Designing a minibinder against an RsbRD N-terminal domain protein

An arginine projects from one helix of the target, its charged tip near a nonpolar isoleucine and valine. It belongs to a mostly helical site on a bacterial RsbT co-antagonist protein RsbRD N-terminal domain-containing protein. The binder is an 81-residue minibinder with three helices. All structures and outcomes here are computed predictions, untested by experiment.

Target: MRLNSLLADKKASILGKWFDIIIESYPPDTSNFLKNQGSRFANPIGSTISQGIEDIFDELLRGPNPLQAEGKTSQFLDNIVRIRAVQDFTPSQALSFIFPLKRIIREELTVEIAGSRFSDEILAFESAIDNLALSAFDIYIKCREQIYEIKANESKSMTFRLLQMANLINDNNGHGPDSKENNNLKIKRGEVKK

Starting binder: SFLLLFLALFALALRILESGDDDDDDELEKEMEKFEKELDEMADDYEKEIEEDGDEDEEQEFKFAEQGFLLAKLQLQEKRQ

Structure prediction before any mutation:
Amino acid sequence: MRLNSLLADKKASILGKWFDIIIESYPPDTSNFLKNQGSRFANPIGSTISQGIEDIFDELLRGPNPLQAEGKTSQFLDNIVRIRAVQDFTPSQALSFIFPLKRIIREELTVEIAGSRFSDEILAFESAIDNLALSAFDIYIKCREQIYEIKANESKSMTFRLLQMANLINDNNGHGPDSKENNNLKIKRGEVKK
Amino acid sequence: SFLLLFLALFALALRILESGDDDDDDELEKEMEKFEKELDEMADDYEKEIEEDGDEDEEQEFKFAEQGFLLAKLQLQEKRQ
């Protein structure tokens, strides 16, 4: 019997435990809400996590390193990581949801893997999970870069409006707030008078 | 109240992600502006309540609403690239 057949037989138990660990990273009231709501309308976060980990697990079962070549698992992973990137987690907290899968698998298969049975197959599967974590880190960094860019652009827009309201940048420019050089007169003025 | 706003904003973000969109972007931006105003108004009201008698559950719900709005912005920005 192959390891993937054993994992497929235990899929529901593994995913249930994995989902619970992910949800337990949230405050208790949020955790209870995310566990107990089934529809996408009522529970978009829980639904996205539940569907995403199922799709990731199914791709892991299909063979070595499908994650790097396909982009499908990258999309499933991206959906979860984006949610966690906007939430109040440290980077390690946001990404740590991946590693418990290795422990869950070993716990579920304790008897079946005794005596070094399936040793090479388990190492390969855990290597795929490690690659998943590296991909999640790449996704997380891109998400955080985009979030910082959004916040920086909002700050520039607010500063530009405040300067307009205070009549400190008037007309003539009209090209936007992120200009390299807004006011040529400012340079000359700073040199002439004091 | 912030929890309901958070759920609505997250559902909007999912709609943006799943949208094939040809010119739906203008509709989505109008919805984003409406939610942004709602969030700003609730934040102003919330800051007044903190000074009087702050509620930790309401603070957490406000953070969730901000996170949902940020997620919607992130999805819309990526769609336009």

At the start, the binder's first helix rests on the target's Phe33, Pro44, Ile45 and Ile83. Its third helix reaches from the target's Thr30, past Arg82 and Val86, to Ile150 and Glu154. Each round mutates the current lead, initially this starting binder, and is compared with it.

1. What happens on changing leucine 74 to threonine? The mutation is expected to reduce affinity and is dropped. In the third helix, Leu74 lies against the target's Gln146, Ile147 and Ile150. The variant cannot be placed reliably, perhaps because a short, polar side chain covers this largely nonpolar patch poorly.

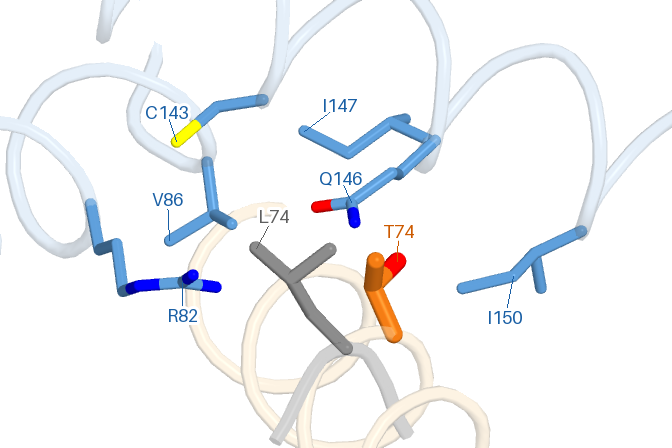
Leucine 74 to threonine, overlaid on the earlier pose near Gln146, Ile147 and Ile150, with the old side chain gray, the new one orange and target residues blue. Each close-up shows one of several predicted models, with close polar atoms joined by dashes; only those that persist from model to model count as bonds in the text.

2. How do aspartate 57 to leucine and lysine 73 to isoleucine fare together? Affinity is expected to fall, so the current lead stays. Asp57 has no lasting target contact, whereas Lys73 leans on the target's Ile150 and forms a salt bridge with Glu154. Isoleucine cannot pair with that charge, a plausible cost, but the variant's pose is uncertain and neither mutation is isolated.

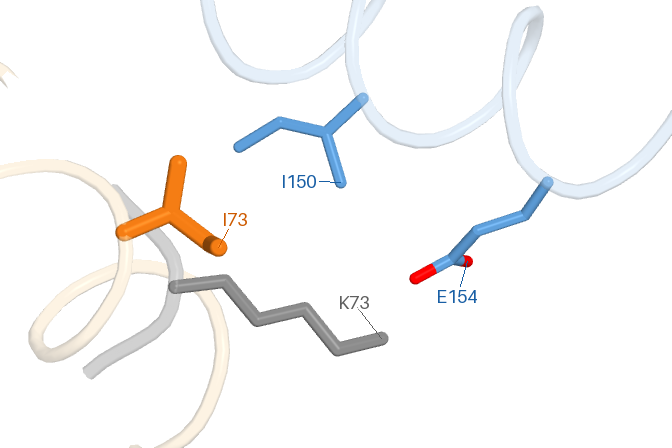
Lysine 73 to isoleucine, overlaid on the earlier pose beside the target's Ile150 and Glu154.

3. What about glutamate 18 to serine, lysine 63 to arginine and phenylalanine 64 to glutamine? This set is expected to reduce affinity and is discarded. Glu18 pairs with the target's Arg40, Lys63 grazes Asp88, and Phe64 rests on Thr30. No dependable pose emerges; losing either the charge pair or the aromatic ring could be responsible.

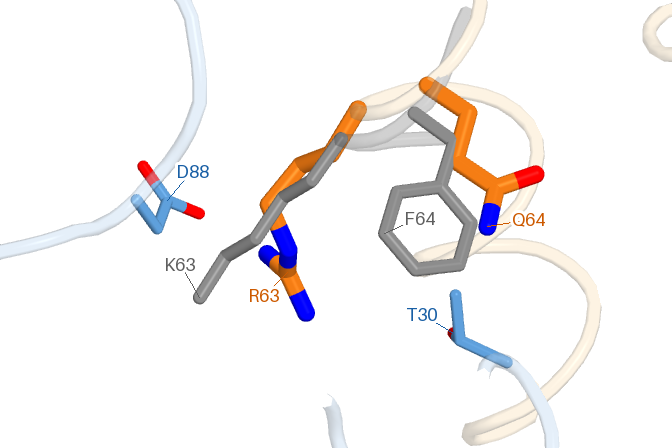
Lysine 63 to arginine and phenylalanine 64 to glutamine, with the target's Asp88 and Thr30.

4. What comes of lysine 63 to glutamate with leucine 70 to phenylalanine? Lower affinity is expected, and neither is kept. Leu70 sits against the target's Val86 and Ile147, where a ring may fit poorly, while Glu63 could bring a negative charge near the target's Asp88. Without a trustworthy pose, both ideas remain conjecture.

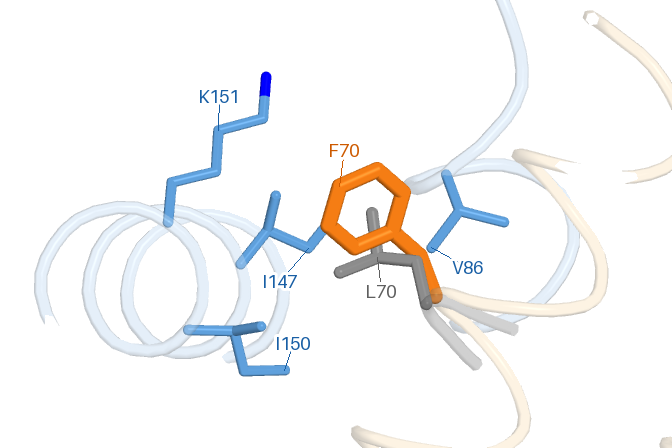
Leucine 70 to phenylalanine, with the target's Val86, Ile147, Ile150 and Lys151.

5. What does glutamine 60 to valine do? It is expected to enhance affinity, and the variant becomes the current lead. Gln60 makes no persistent contact, but Val60, in the third helix, settles against the target's Asp29, Thr30 and Phe33. The pose shifts and the binder's Leu74 leaves Ile150. The new nonpolar packing probably outweighs that loss.

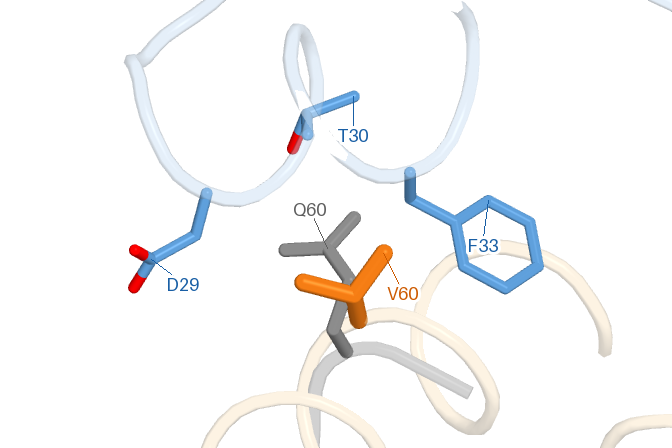
Glutamine 60 to valine near the target's Asp29, Thr30 and Phe33, with the old binder overlaid on the new pose.

6. And leucine 7 to glutamine, in the first helix? Higher affinity is expected, so it is carried forward. Leu7 touches the target's Pro44, whereas Gln7 lies against Phe41 in a loop, and the binder's Phe6 gains contact with Phe33. An amide may suit a loop with accessible backbone groups better than leucine does.

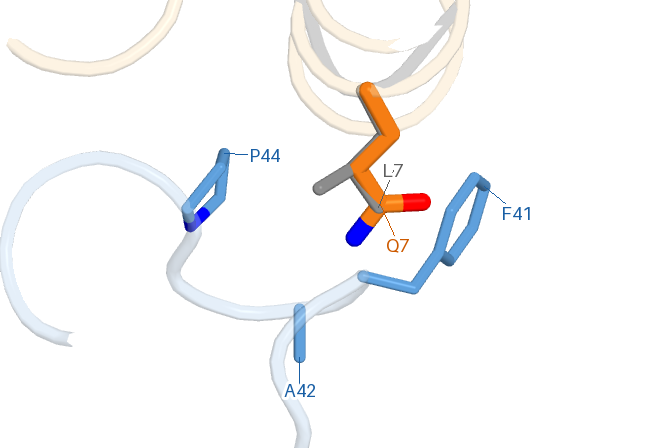
Leucine 7 to glutamine, with the target's Phe41, Ala42 and Pro44.

7. How does leucine 74 to asparagine fare? It is expected to reduce affinity sharply and is rejected. Leu74 now rests on the target's Cys143 and Gln146, and the variant has no reliable placement. As with threonine, a small polar group seems a poor substitute for leucine's hydrocarbon bulk.

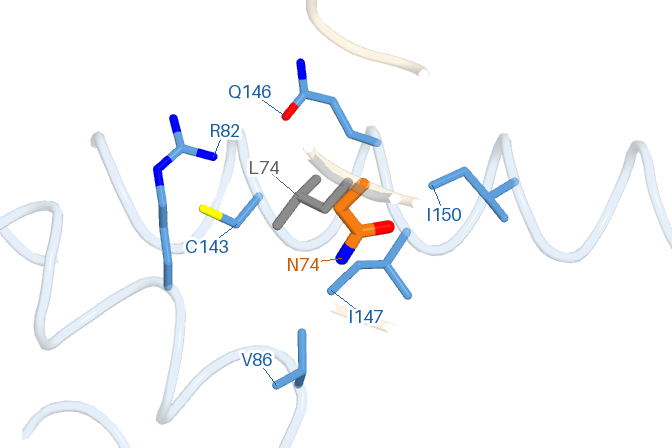
Leucine 74 to asparagine, overlaid on the earlier pose near the target's Cys143, Gln146 and Ile147.

8. What follows from glutamine 81 to threonine? Expected affinity is essentially unchanged, and the current lead stands. At the binder's tip, Gln81 only brushes the target's Gln146 and Glu149, so little seems lost when Thr81 makes no regular contact. Elsewhere, the binder's Gln7 gains a hydrogen bond to the Phe41 backbone, while Phe6 leaves Phe33.

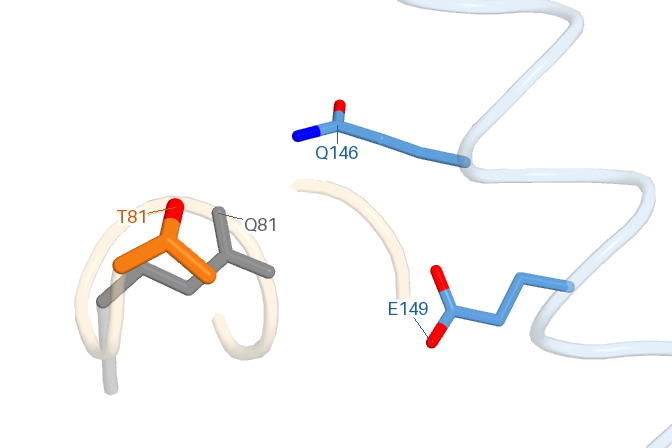
Glutamine 81 to threonine, with the target's Gln146 and Glu149.

9. What is the effect of glutamine 77 to methionine? Affinity is expected to stay level, so it is not adopted. Gln77 hydrogen-bonds to the backbone of the target's Gln146 and touches Ile150. Met77 gives up that bond but spreads over Gln146, Glu149 and Ile150, apparently an even trade.

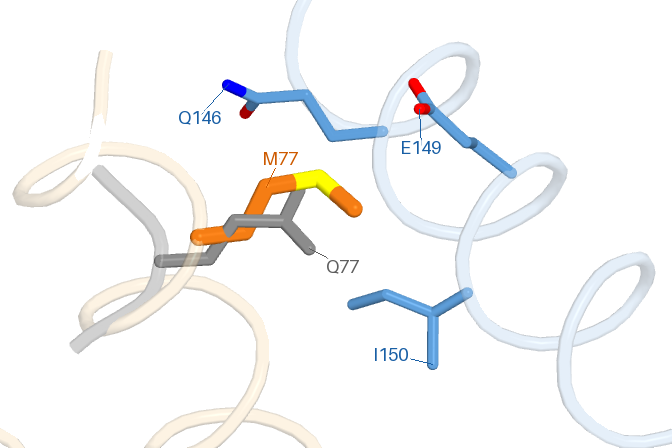
Glutamine 77 to methionine, with the target's Gln146, Glu149 and Ile150.

10. What if leucine 3 to alanine joins leucine 70 to phenylalanine and leucine 74 to phenylalanine? The trio is expected to reduce affinity and is set aside. Ala3 loses a faint touch on the target's Phe33 and Ala42. Phe70 keeps Ile147 but exchanges Val86 for Ile150 and Lys151, and Phe74 adds Arg82. The binder's Glu78 loses a salt bridge to Lys142. The rings may be too bulky, though no single mutation can be blamed.

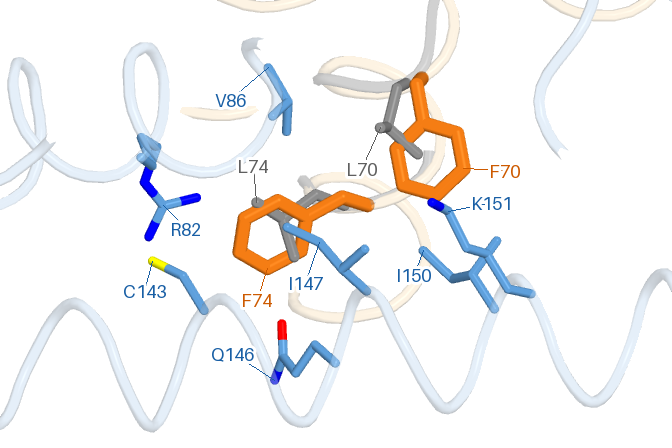
Leucines 70 and 74 to phenylalanine, with target residues including Arg82, Val86, Cys143 and Ile147.

11. What does phenylalanine 6 to valine bring? Little change in affinity is expected, and Phe6 stays. Its ring covers the target's Phe33, Pro44 and Ile45, whereas Val6 holds no stable contact. The binder's Leu74 gains Ile147, but other contacts disappear, including Phe10 with Ile83. The contacts do not explain the even result.

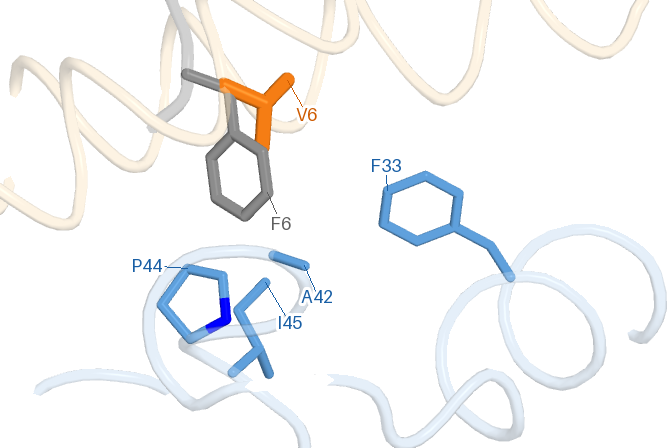
Phenylalanine 6 to valine, with the target's Phe33, Pro44 and Ile45.

12. How about glutamate 56 to proline with glutamine 67 to methionine? Together they are expected to reduce affinity, and both are dropped. Glu56 rests against the target's Asp29, which Pro56 hardly reaches. Met67 lies on the target's Ile45 and Val86 but forfeits the hydrogen bond from Gln67 to Gln87, and the binder's Leu71 leaves Val86. That polar link may matter, although proline can also disturb a helix.

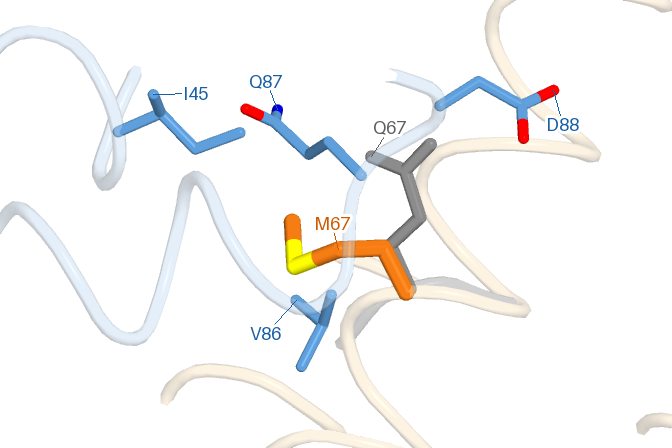
Glutamine 67 to methionine, with the target's Ile45, Val86 and Gln87.

13. What results from glutamine 77 to tyrosine and glutamate 78 to glutamine? The pair is expected to enhance affinity and enters the current lead. Tyr77 covers the same target residues as methionine did and also hydrogen-bonds to Glu149. Gln78 replaces salt bridges to the target's Arg82 and Lys142 with hydrogen bonds to Arg82 and Gln146. Combining packing with hydrogen bonding probably suits this mixed surface, but the credit cannot be divided.

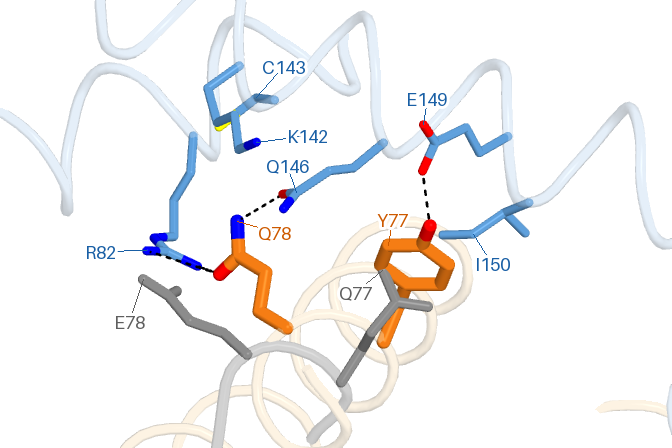
Glutamine 77 to tyrosine and glutamate 78 to glutamine, with the target's Arg82, Gln146, Glu149 and Ile150.

14. What happens with leucine 14 to phenylalanine? A gain in affinity is expected, and the mutation is kept. In the first helix, Leu14 has no consistent target contact, while Phe14 reaches the target's Arg40 and Pro44. The larger, flat ring probably spans a gap that leucine leaves open.

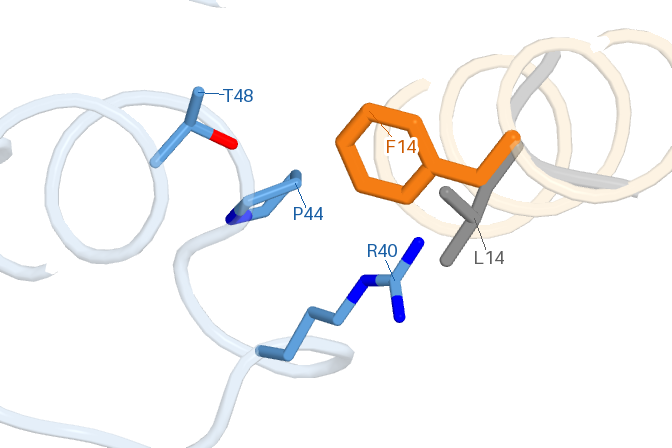
Leucine 14 to phenylalanine, with the target's Arg40, Pro44 and Thr48.

15. How do aspartate 40 to asparagine, glutamine 67 to glutamate and glutamine 75 to asparagine combine? They are expected to enhance affinity, and all are carried forward. Position 40, in the second helix, stays clear of the interface. Glu67 keeps the hydrogen bond to the target's Gln87 but leaves Val86. Asn75 still hydrogen-bonds to Arg82 without packing against it, while the binder's Leu17 now meets that arginine. The contacts single out no cause.

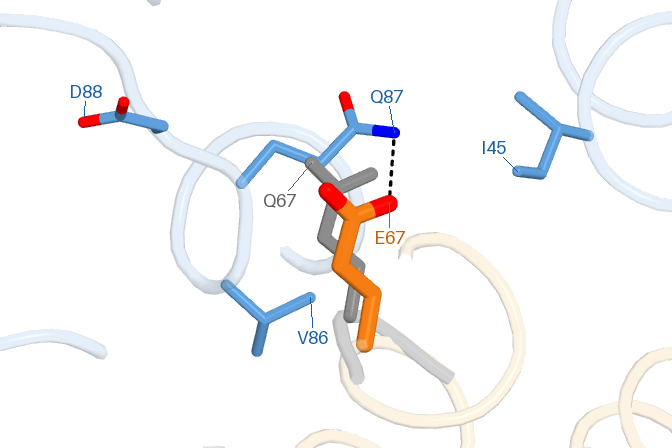
Glutamine 67 to glutamate, with the target's Val86, Gln87 and Asp88.

16. What about phenylalanine 6 to leucine, leucine 71 to valine and tyrosine 77 to threonine? Expected affinity drops, leaving the current lead in place. Leu6 retains only the target's Pro44, Val71 exchanges Arg82 for Ile83, and Thr77 loses the hydrogen bond to Glu149 and most packing. The pose shifts, breaking the salt bridge from the binder's Lys73 to Glu154. Since valine is tolerated at 6, the smaller side chains at 71 and 77 are likelier causes.

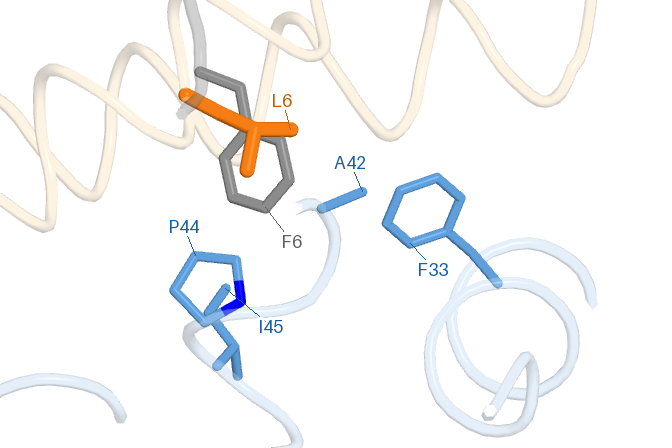
Phenylalanine 6 to leucine, with the target's Phe33, Pro44 and Ile45.

17. What does glutamine 81 to asparagine do? No appreciable change in affinity is expected, so Gln81 remains. Its glancing contact with the target's Gln146 vanishes with the shorter amide, again suggesting that this position contributes little.

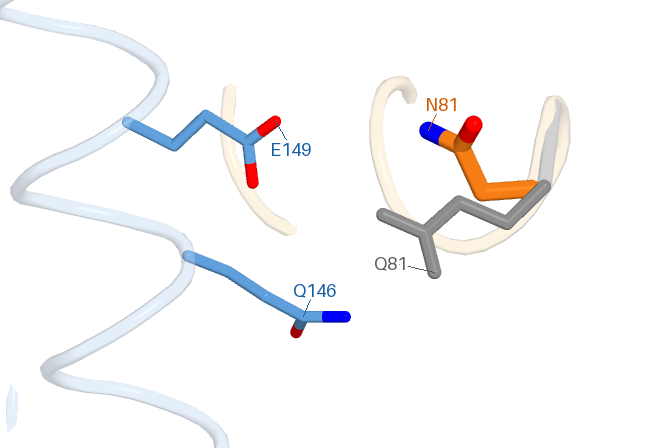
Glutamine 81 to asparagine, with the target's Gln146 and Glu149.

18. What comes of alanine 11 to tyrosine with glutamate 56 to proline? Affinity is expected to hold steady, and neither is adopted. Neither Ala11 nor Tyr11 engages the target. Pro56 removes a negative charge near the target's Asp29 but scarcely touches it. Its tolerance here hints that Met67 caused the loss in round 12, though the backgrounds differ.

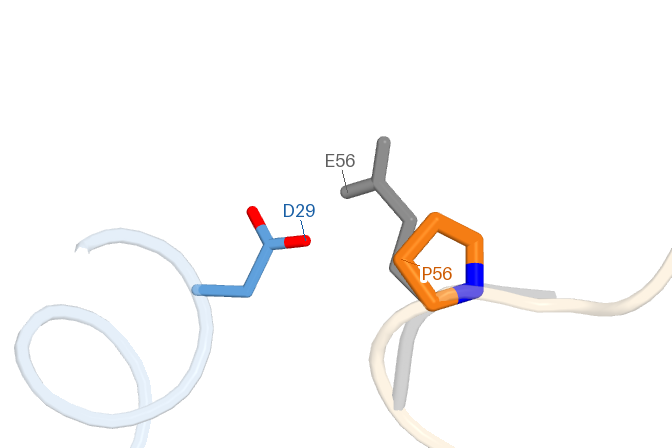
Glutamate 56 to proline, with the target's Asp29.

The best design is the lead from round 15, carrying Gln7, Phe14, Asn40, Val60, Glu67, Asn75, Tyr77 and Gln78. Its interface is confidently modelled, and its affinity is expected to be far higher than the starting binder's.

Final binder: SFLLLFQALFALAFRILESGDDDDDDELEKEMEKFEKELNEMADDYEKEIEEDGDEDEEVEFKFAEEGFLLAKLNLYQKRQ

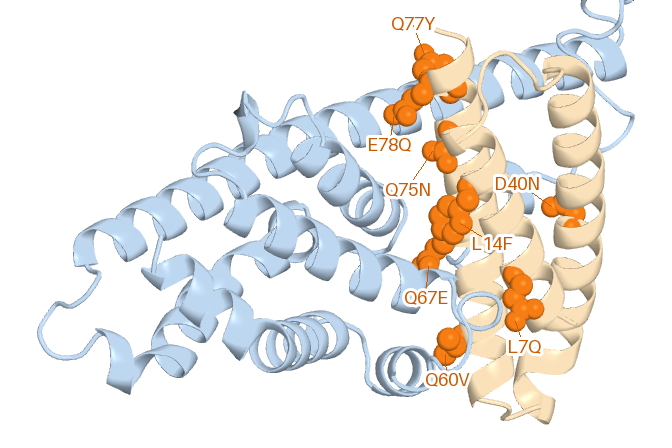
The whole final complex, with the target pale blue, the binder pale orange and side chains that differ from the start as orange spheres.

The predictions favor a binder with nonpolar packing along both contact helices. Phenylalanines at binder positions 10 and 14 cover the target's Pro44 and Ile83, while Val60 and Phe64 cover Thr30 and Phe33. Leucines at binder positions 70, 71 and 74 span the target's Arg82, Val86, Cys143 and Ile147. The clearest single gains come from valine at 60, glutamine at 7 beside the target's Phe41 loop, and phenylalanine at 14.

Around this packing, the predictions favor polar partners, though these are supported only by combined mutations: binder Glu67 for the target's Gln87, Lys73 for Glu154, Tyr77 for Glu149, and amides at 75 and 78 for Arg82. Binder positions 6 and 81 appear forgiving. Above all, the predictions argue against small polar residues at 74 and, less firmly, against phenylalanine at 70 or giving up the polar links at 67 and 73.